# Editing an antibody Fv against a YdhG-like protein

The target, a YdhG-like domain-containing protein: MNPSERIDQQIAALNDWRGHMMTRLRKLILEADPDITEEWKWETAVWSHQGLVCAVGAFKQTIKMNFFQGAFLEDPQKLFNAGLDAKKTRAIDFREGHTVDESALKDLIRAAVAHNSGGKRG

The starting antibody Fv: VH: QVQLVQSGAEVKKPGSSVKVSCKASGYTFKKYYMHWVRQAPGQGLEWMGIIYISDGTIYYNQRFKGRVTITADESTSTAYMELSSLRSEDTAVYYCARRGDSINVIAYWGQGTLVTVSS VL: DIVMTQTPLSLSVTPGQPASISCRSSQSLLSRFLGTQLHWYLQKPGQSPQLLIYKVSNRASGVPDRFSGSGSGTDFTLKISRVEAEDVGVYYCMQSKLAPLTFGQGTKLEIK

Predicted starting complex, target first:
Amino acid sequence: MNPSERIDQQIAALNDWRGHMMTRLRKLILEADPDITEEWKWETAVWSHQGLVCAVGAFKQTIKMNFFQGAFLEDPQKLFNAGLDAKKTRAIDFREGHTVDESALKDLIRAAVAHNSGGKRG
Amino acid sequence: QVQLVQSGAEVKKPGSSVKVSCKASGYTFKKYYMHWVRQAPGQGLEWMGIIYISDGTIYYNQRFKGRVTITADESTSTAYMELSSLRSEDTAVYYCARRGDSINVIAYWGQGTLVTVSS
Amino acid sequence: DIVMTQTPLSLSVTPGQPASISCRSSQSLLSRFLGTQLHWYLQKPGQSPQLLIYKVSNRASGVPDRFSGSGSGTDFTLKISRVEAEDVGVYYCMQSKLAPLTFGQGTKLEIK
Repeated sequence: MNPSERIDQQIAALNDWRGHMMTRLRKLILEADPDITEEWKWETAVWSHQGLVCAVGAFKQTIKMNFFQGAFLEDPQKLFNAGLDAKKTRAIDFREGHTVDESALKDLIRAAVAHNSGGKRG
Repeated sequence: QVQLVQSGAEVKKPGSSVKVSCKASGYTFKKYYMHWVRQAPGQGLEWMGIIYISDGTIYYNQRFKGRVTITADESTSTAYMELSSLRSEDTAVYYCARRGDSINVIAYWGQGTLVTVSS
Repeated sequence: DIVMTQTPLSLSVTPGQPASISCRSSQSLLSRFLGTQLHWYLQKPGQSPQLLIYKVSNRASGVPDRFSGSGSGTDFTLKISRVEAEDVGVYYCMQSKLAPLTFGQGTKLEIK
């Protein structure tokens, strides 16, 4: 089963706002850059472009979007709200009713892609 | 208070289509997903798909993709499931269903709609 | 698809005696952050299914405490400590970890 099909199965099994949010975030990720690929790693939806970009997972009361290199990105709109003490990663925790700034989020995703493209992949 | 009231039983010929309705009351219709599940006589339960009423996002069981269409009408608080190219093995009771209020698992069920497919 | 296998497929029980139903899944039902996505339903004769137990061991509202669930990973059990006449029907396990959502074949419980 390919990664995109695995992501479909996970999202469809969530039958509340979290499934809707994951669908919306996935759409924004793929819109940000046509070369982003979907992967299934650690039983989690993961997106890559010359290395890991972000992951989205469902929790009891949140949807968490992890940026693997988030600590190195400019975040002018202060989208990151979790993992702020982490060495490399940053995250956005979405709760029910959370308004998504789509333009700002796409810019952040593009910044993560650019970071991978500008640096050596280890 | 949550109620899911389905349309009445139907008898259909092979090759035709059936459209089952599910009228919801007692909650905010667009806030929830609606599941469709069927049960052939004397057999188990088979999940058919799910729709998010608010934006029409749909996930189908691949076994039905191409023959099943799930829709909803917010103005009447009614969900629909249409199954085309009916075969005798599509004879079943069709249910609509919704998750619990605080429990993210199917908990509210319609009364079921028997669809009989016979020549 | 995750295959759900129930045993036994039918069960005759004297009122007041215990009953036990097994459910096995073809893969782990543990969702890392959401818990184990295994649920139990009862379908009484002529009725729609009703939720009994969700996430292995949590009783749904209004379900008597004589019903209990246990298990982990791929192996799960529903127990009825003292079967009553109203418990007659078909019991289904169901997984909600991955779509399509899938049910076991059912276990018919009858009273002797």

The site centres on target Asn15 and Asp16, a short loop between two helices. The heavy chain surrounds this loop, while the light chain meets the first helix around target Gln9 and a separate patch at target Ala58 and Phe59.

Binder residues are labelled heavy or light and numbered sequentially along each chain, without an antibody numbering scheme. All structures and binding effects here are computed rather than measured.

## Around the loop between the helices

Step 1 is heavy Y33Q, which is predicted to help binding greatly. In CDR-H1, the tyrosine lies against target Asn15 and Asp16 and hydrogen bonds to the His20 backbone; glutamine bonds to the Asp16 backbone instead. Heavy Tyr52 gains bonds to the backbone of target Ile11 and Asn15, although heavy Arg99 loses its salt bridge to target Asp16. A smaller side chain may let its neighbours settle closer. The edit is kept.

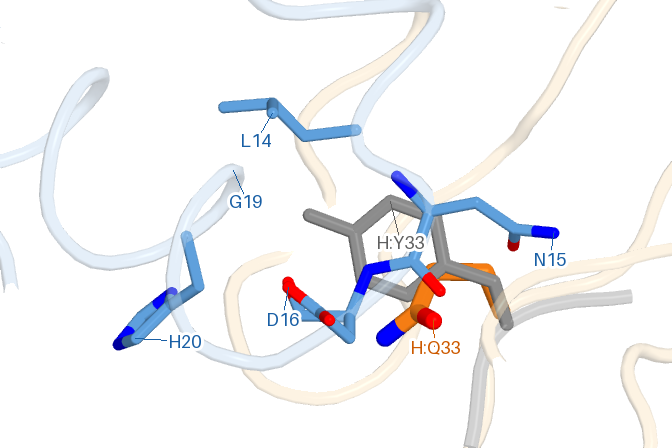
Heavy Y33Q near target Asn15, Asp16 and His20, with the old side chain gray, the new one orange and target residues blue. Here and below, any dashes link polar atoms that lie close in one sampled model; the text goes by what most predictions agree on, which may be fewer bonds.

In step 2, the binder carrying heavy D55V + heavy N104S shows a predicted gain in affinity over the best design so far. Valine gives up aspartate's hydrogen bond to target His20 but rests against both His20 and Thr23, while its backbone bonds to target Lys27. Serine trades asparagine's bond to the target Leu14 backbone for one to Asp16, whose carboxylate suits a hydroxyl donor. Either edit could be responsible, and both are carried forward.

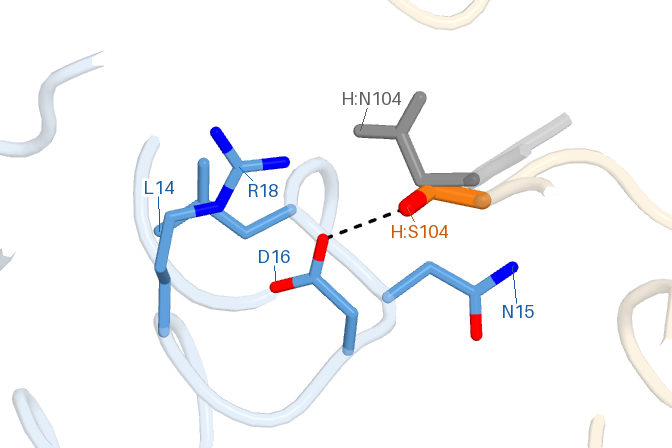
Heavy N104S beside target Leu14, Asn15, Asp16 and Arg18.

Carrying heavy Q33Y + heavy Y52F, the step 3 binder is greatly impaired in predicted binding. Phenylalanine still touches target Ile11, Gly19 and His20, but lacks the hydroxyl that bonds to the target backbone. The restored heavy Tyr33 bonds to the target Asp16 backbone just as glutamine does, so that bond is unlikely to explain glutamine's advantage. Undoing step 1 plausibly contributes to the loss.

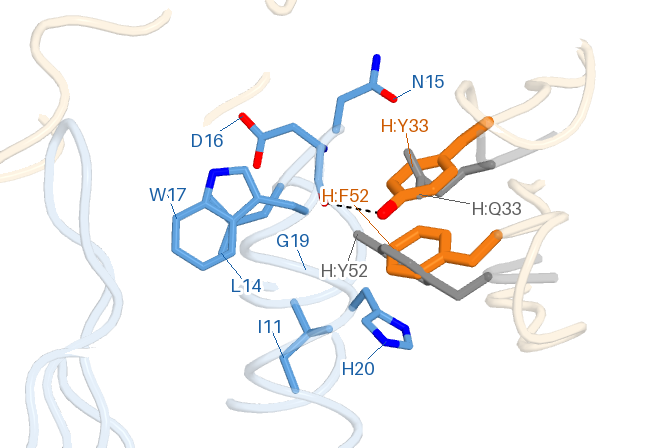
Heavy Q33Y + heavy Y52F among target Ile11, Asn15, Asp16 and His20.

The heavy V105H variant of step 4 is predicted to bind worse than the best design so far. Valine and histidine alike only graze target Asn15 from this CDR-H3 position, and the light chain even gains some packing. The contacts do not explain the decline.

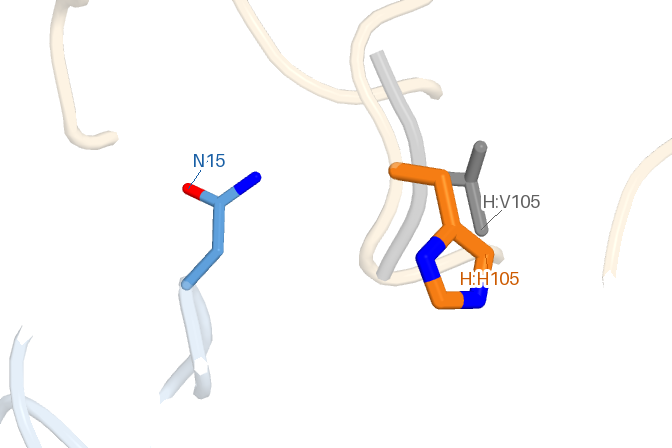
Heavy V105H near target Asn15.

## The helices and their connecting loop

In step 5, modelled binding by the heavy V55L + heavy Y59A variant falls far behind that of the best design so far. No reliable pose emerges, so only the old contacts offer clues. Heavy Tyr59 spans both helices, covering target Asp8, Ile11 and Ala12 and hydrogen bonding to Thr23. Alanine is too small for that role, and leucine may also crowd the space valine fills.

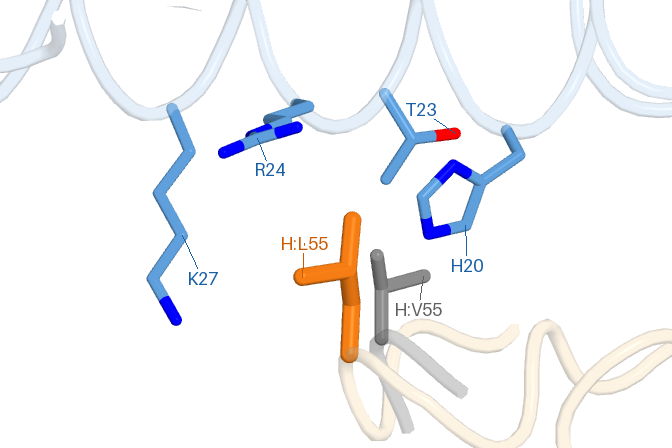
Heavy V55L with target His20, Thr23, Arg24 and Lys27.

With heavy Q33R + light A99R in step 6, the binder is predicted to underperform badly, and its placement is uncertain. Light Ala99 in CDR-L3 sits close enough to target Gln9 for their backbones to hydrogen bond, which probably leaves little room for arginine. Heavy Arg33 could in principle pair with target Asp16, but it too adds bulk.

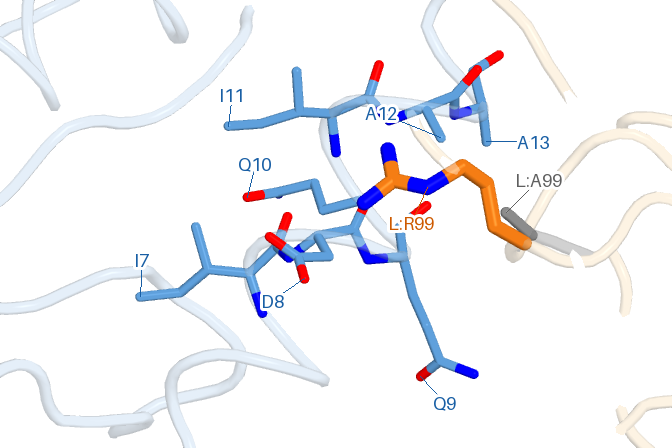
Light A99R, laid onto the earlier design's pose, near target Gln9, Ala12 and Ala13.

Step 7, heavy V55Q + light L34Q, is expected to hinder binding. Heavy Gln55 retains valine's packing and bonds to the target His20 backbone, but the bond to target Lys27 disappears. Light Gln34 bonds to target Arg18, which leucine only brushes. Heavy Tyr52 meanwhile slips off target Ile11. New hydrogen bonds may not repay the cost of stripping water from polar groups.

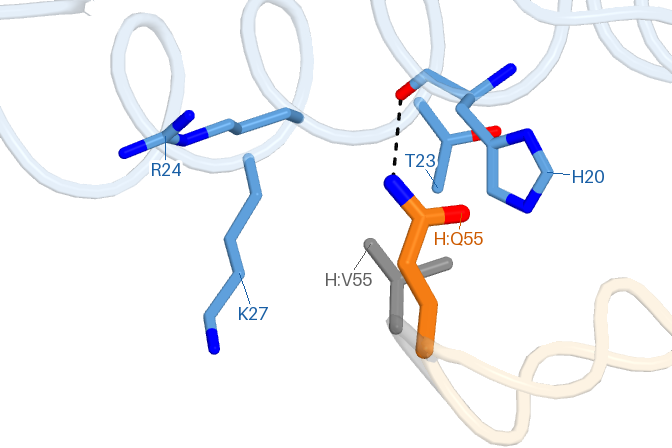
Heavy V55Q beside target His20, Thr23, Arg24 and Lys27.

In step 8, the binder carrying heavy R99L + heavy S104D shows a large loss of computed affinity, with no dependable pose. Heavy Arg99 bonds to the target Asn15 backbone, which a leucine side chain cannot do. Heavy Ser104 bonds to target Asp16, which aspartate would tend to repel. Together the edits make CDR-H3 more negative beside an acidic residue, a likely mismatch.

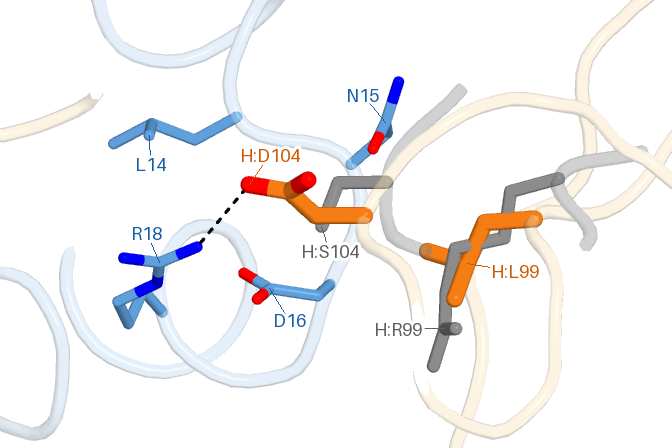
Heavy R99L + heavy S104D near target Asn15 and Asp16.

## The light-chain side and CDR-H3

Carrying heavy V105Y + light L34F in step 9, the binder is essentially unchanged in predicted binding. Phenylalanine lies against target Leu14, Arg18, Ala58, Phe59 and Lys60, a patch leucine scarcely reaches. Heavy Tyr105, like valine, only skims target Asn15. The added packing may be worth little, or the edits may offset each other. Neither is kept.

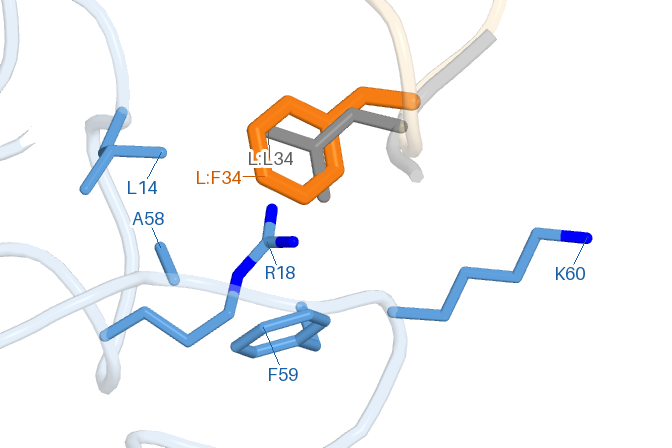
Light L34F with target Leu14, Arg18, Ala58, Phe59 and Lys60.

The light F33Y + light A99S variant of step 10 is expected to bind far worse, and it cannot be placed with confidence. Each edit adds just a hydroxyl, one where light Phe33 meets target Phe59 and one where light Ala99 hugs target Gln9. At least one of these spots may lack the room or the bonding partner for it.

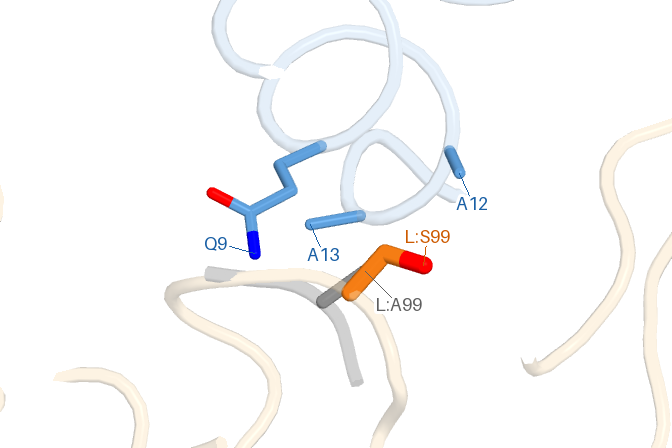
Light A99S near target Gln9, Ala12 and Ala13.

In step 11, predicted binding by the heavy R99N + light F33V variant trails that of the best design so far. Asparagine preserves arginine's bond to the target Asn15 backbone but no longer reaches Asp16. Heavy Gln33, His35 and Ile50 also lose packing on that loop. Valine still touches target Phe59 and adds Ala58, so the reduced contact with the loop seems the likelier cause.

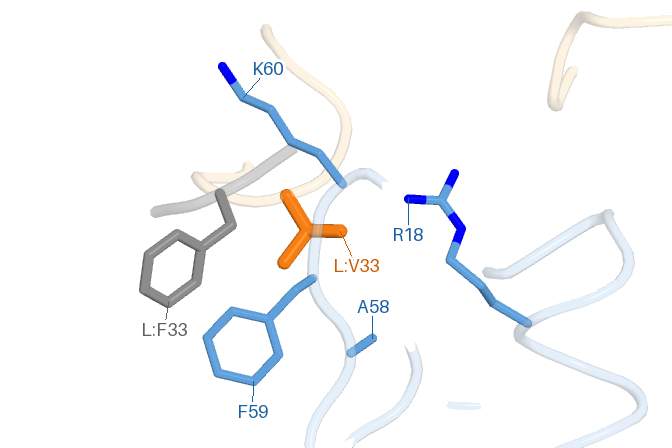
Light F33V beside target Ala58, Phe59 and Lys60.

## CDR-H2 and the surrounding loops

With heavy G56D + heavy I58V in step 12, the binder is predicted to outbind the best design so far, which dates from step 2. Neither original residue has a lasting target contact, and nor does the valine. Aspartate just reaches target Lys27. Charge attraction or a change in loop shape could help, though the contacts do not settle it. Both edits are carried forward.

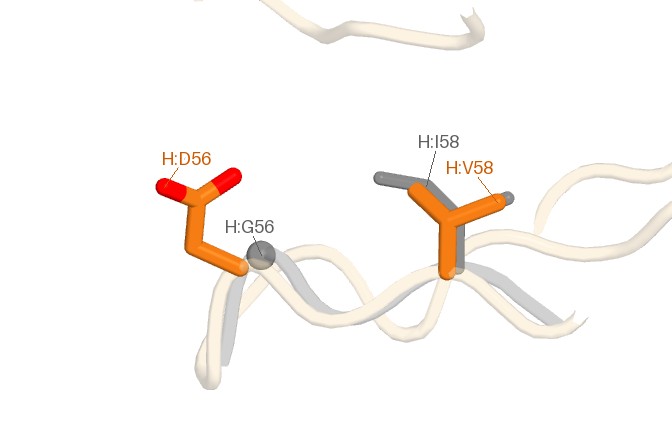
Heavy G56D + heavy I58V, with no target residue close enough to be drawn.

Step 13, heavy Y52F + light K97R, is predicted to be roughly binding-neutral and is not kept. Phenylalanine again forfeits the bonds to the target backbone, but retains the ring's packing and adds target Ala12. Light Arg97, like lysine, stays at the fringe. Unless arginine compensates, the hydroxyl is dispensable, which points to heavy Q33Y as the main liability in step 3.

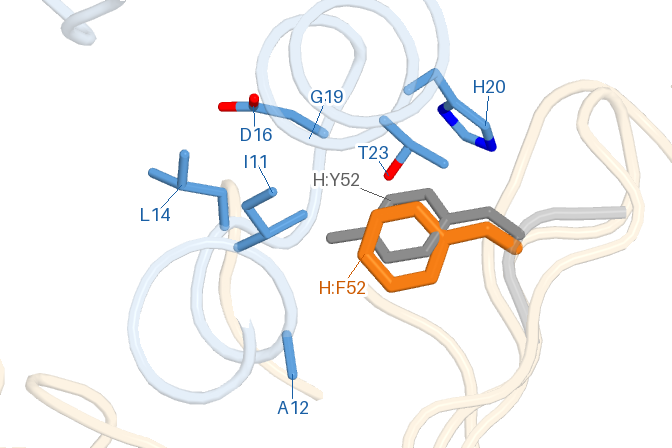
Heavy Y52F among target Ile11, Ala12, Gly19 and His20.

In step 14, the binder carrying heavy V55P + heavy D56N shows a loss of predicted affinity. Proline still touches target His20 but loses Thr23 and the backbone bond to Lys27. Asparagine drops the negative charge and makes no stable contact, and heavy Thr57 also loses its bond to target Lys27. The loop seems to disengage from that lysine, through either edit or both.

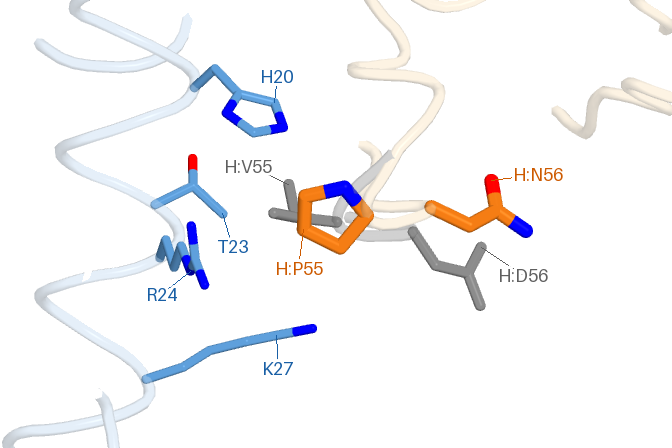
Heavy V55P + heavy D56N near target His20, Thr23 and Lys27.

In step 15, computed binding by the heavy Y59K + light P100S variant lags far behind, and no trustworthy pose results. Flexible, charged lysine is probably a poor substitute for a ring lying over target Ile11 and Ala12, echoing step 5. Light Pro100 hardly meets target Gln9, but its rigidity may support the neighbouring light Ala99.

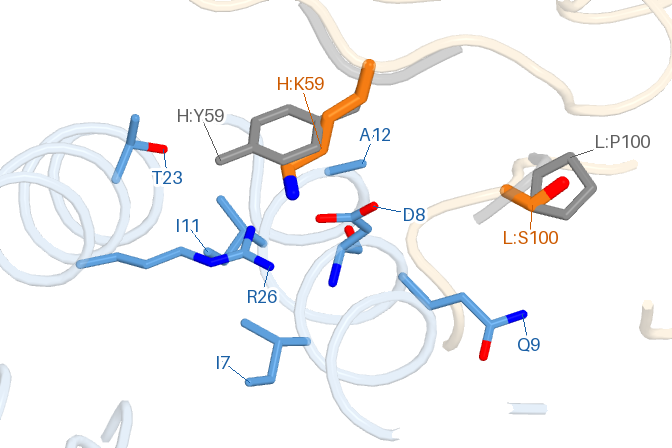
Heavy Y59K + light P100S, laid onto the earlier design's pose, near target Gln9, Ile11, Ala12 and Thr23.

The heavy Q33H variant of step 16 is predicted to bind about as well as the best design so far. Glutamine at this stage simply rests against target Asp16, whereas histidine touches and hydrogen bonds to Asn15. In exchange, heavy His35 and Ile50 lose packing on target Asn15, and heavy Arg99 loses its bond there. The trade appears even, and glutamine stays.

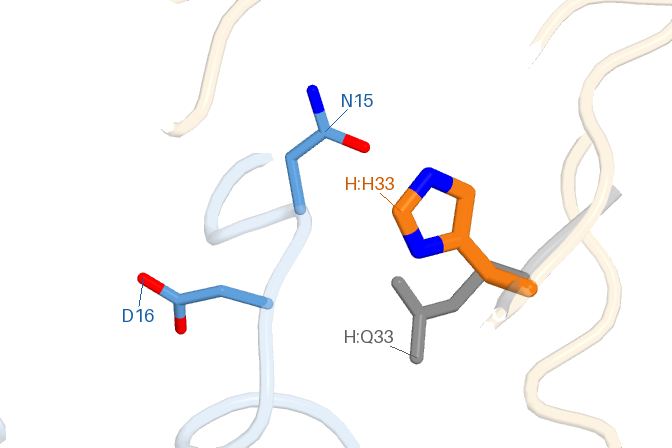
Heavy Q33H beside target Asn15 and Asp16.

## The interface as a whole

The best design overall comes from step 12 and carries heavy Y33Q + D55V + G56D + I58V + N104S. It is predicted to bind far better than the starting Fv, with a confidently modelled interface.

Its sequence: VH: QVQLVQSGAEVKKPGSSVKVSCKASGYTFKKYQMHWVRQAPGQGLEWMGIIYISVDTVYYNQRFKGRVTITADESTSTAYMELSSLRSEDTAVYYCARRGDSISVIAYWGQGTLVTVSS VL: DIVMTQTPLSLSVTPGQPASISCRSSQSLLSRFLGTQLHWYLQKPGQSPQLLIYKVSNRASGVPDRFSGSGSGTDFTLKISRVEAEDVGVYYCMQSKLAPLTFGQGTKLEIK

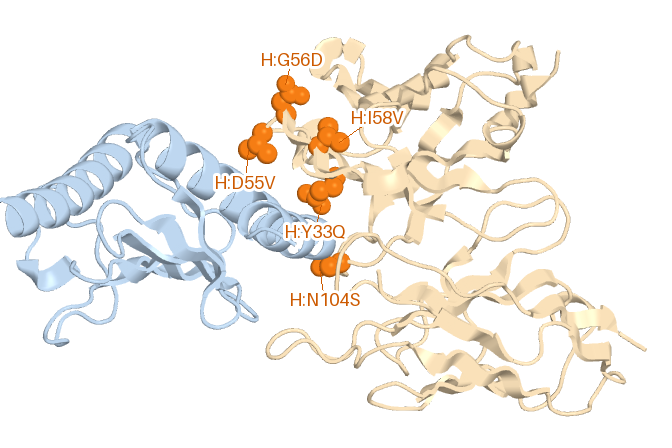
The whole final complex, with the target pale blue, the binder pale orange and side chains that differ from the start as orange spheres.

The predictions favor a close, polar fit around target Asn15 and Asp16. That means glutamine or histidine rather than tyrosine at heavy 33, alongside hydrogen-bonding partners such as heavy His35, Arg99 and Ser104. Along the helices, they favor an aromatic ring at heavy 52, tyrosine at heavy 59, compact valine at heavy 55, and possibly an acid at heavy 56 near target Lys27. On the other side, they favor keeping small light Ala99 against target Gln9 and nonpolar light Phe33 against target Phe59.

They disfavor making CDR-H3 more negative beside target Asp16, removing the ring at heavy 59, enlarging light 99, and placing histidine at heavy 105. Most of these preferences come from paired edits, so individual assignments remain inferences, and extra contacts alone do not ensure better predicted binding.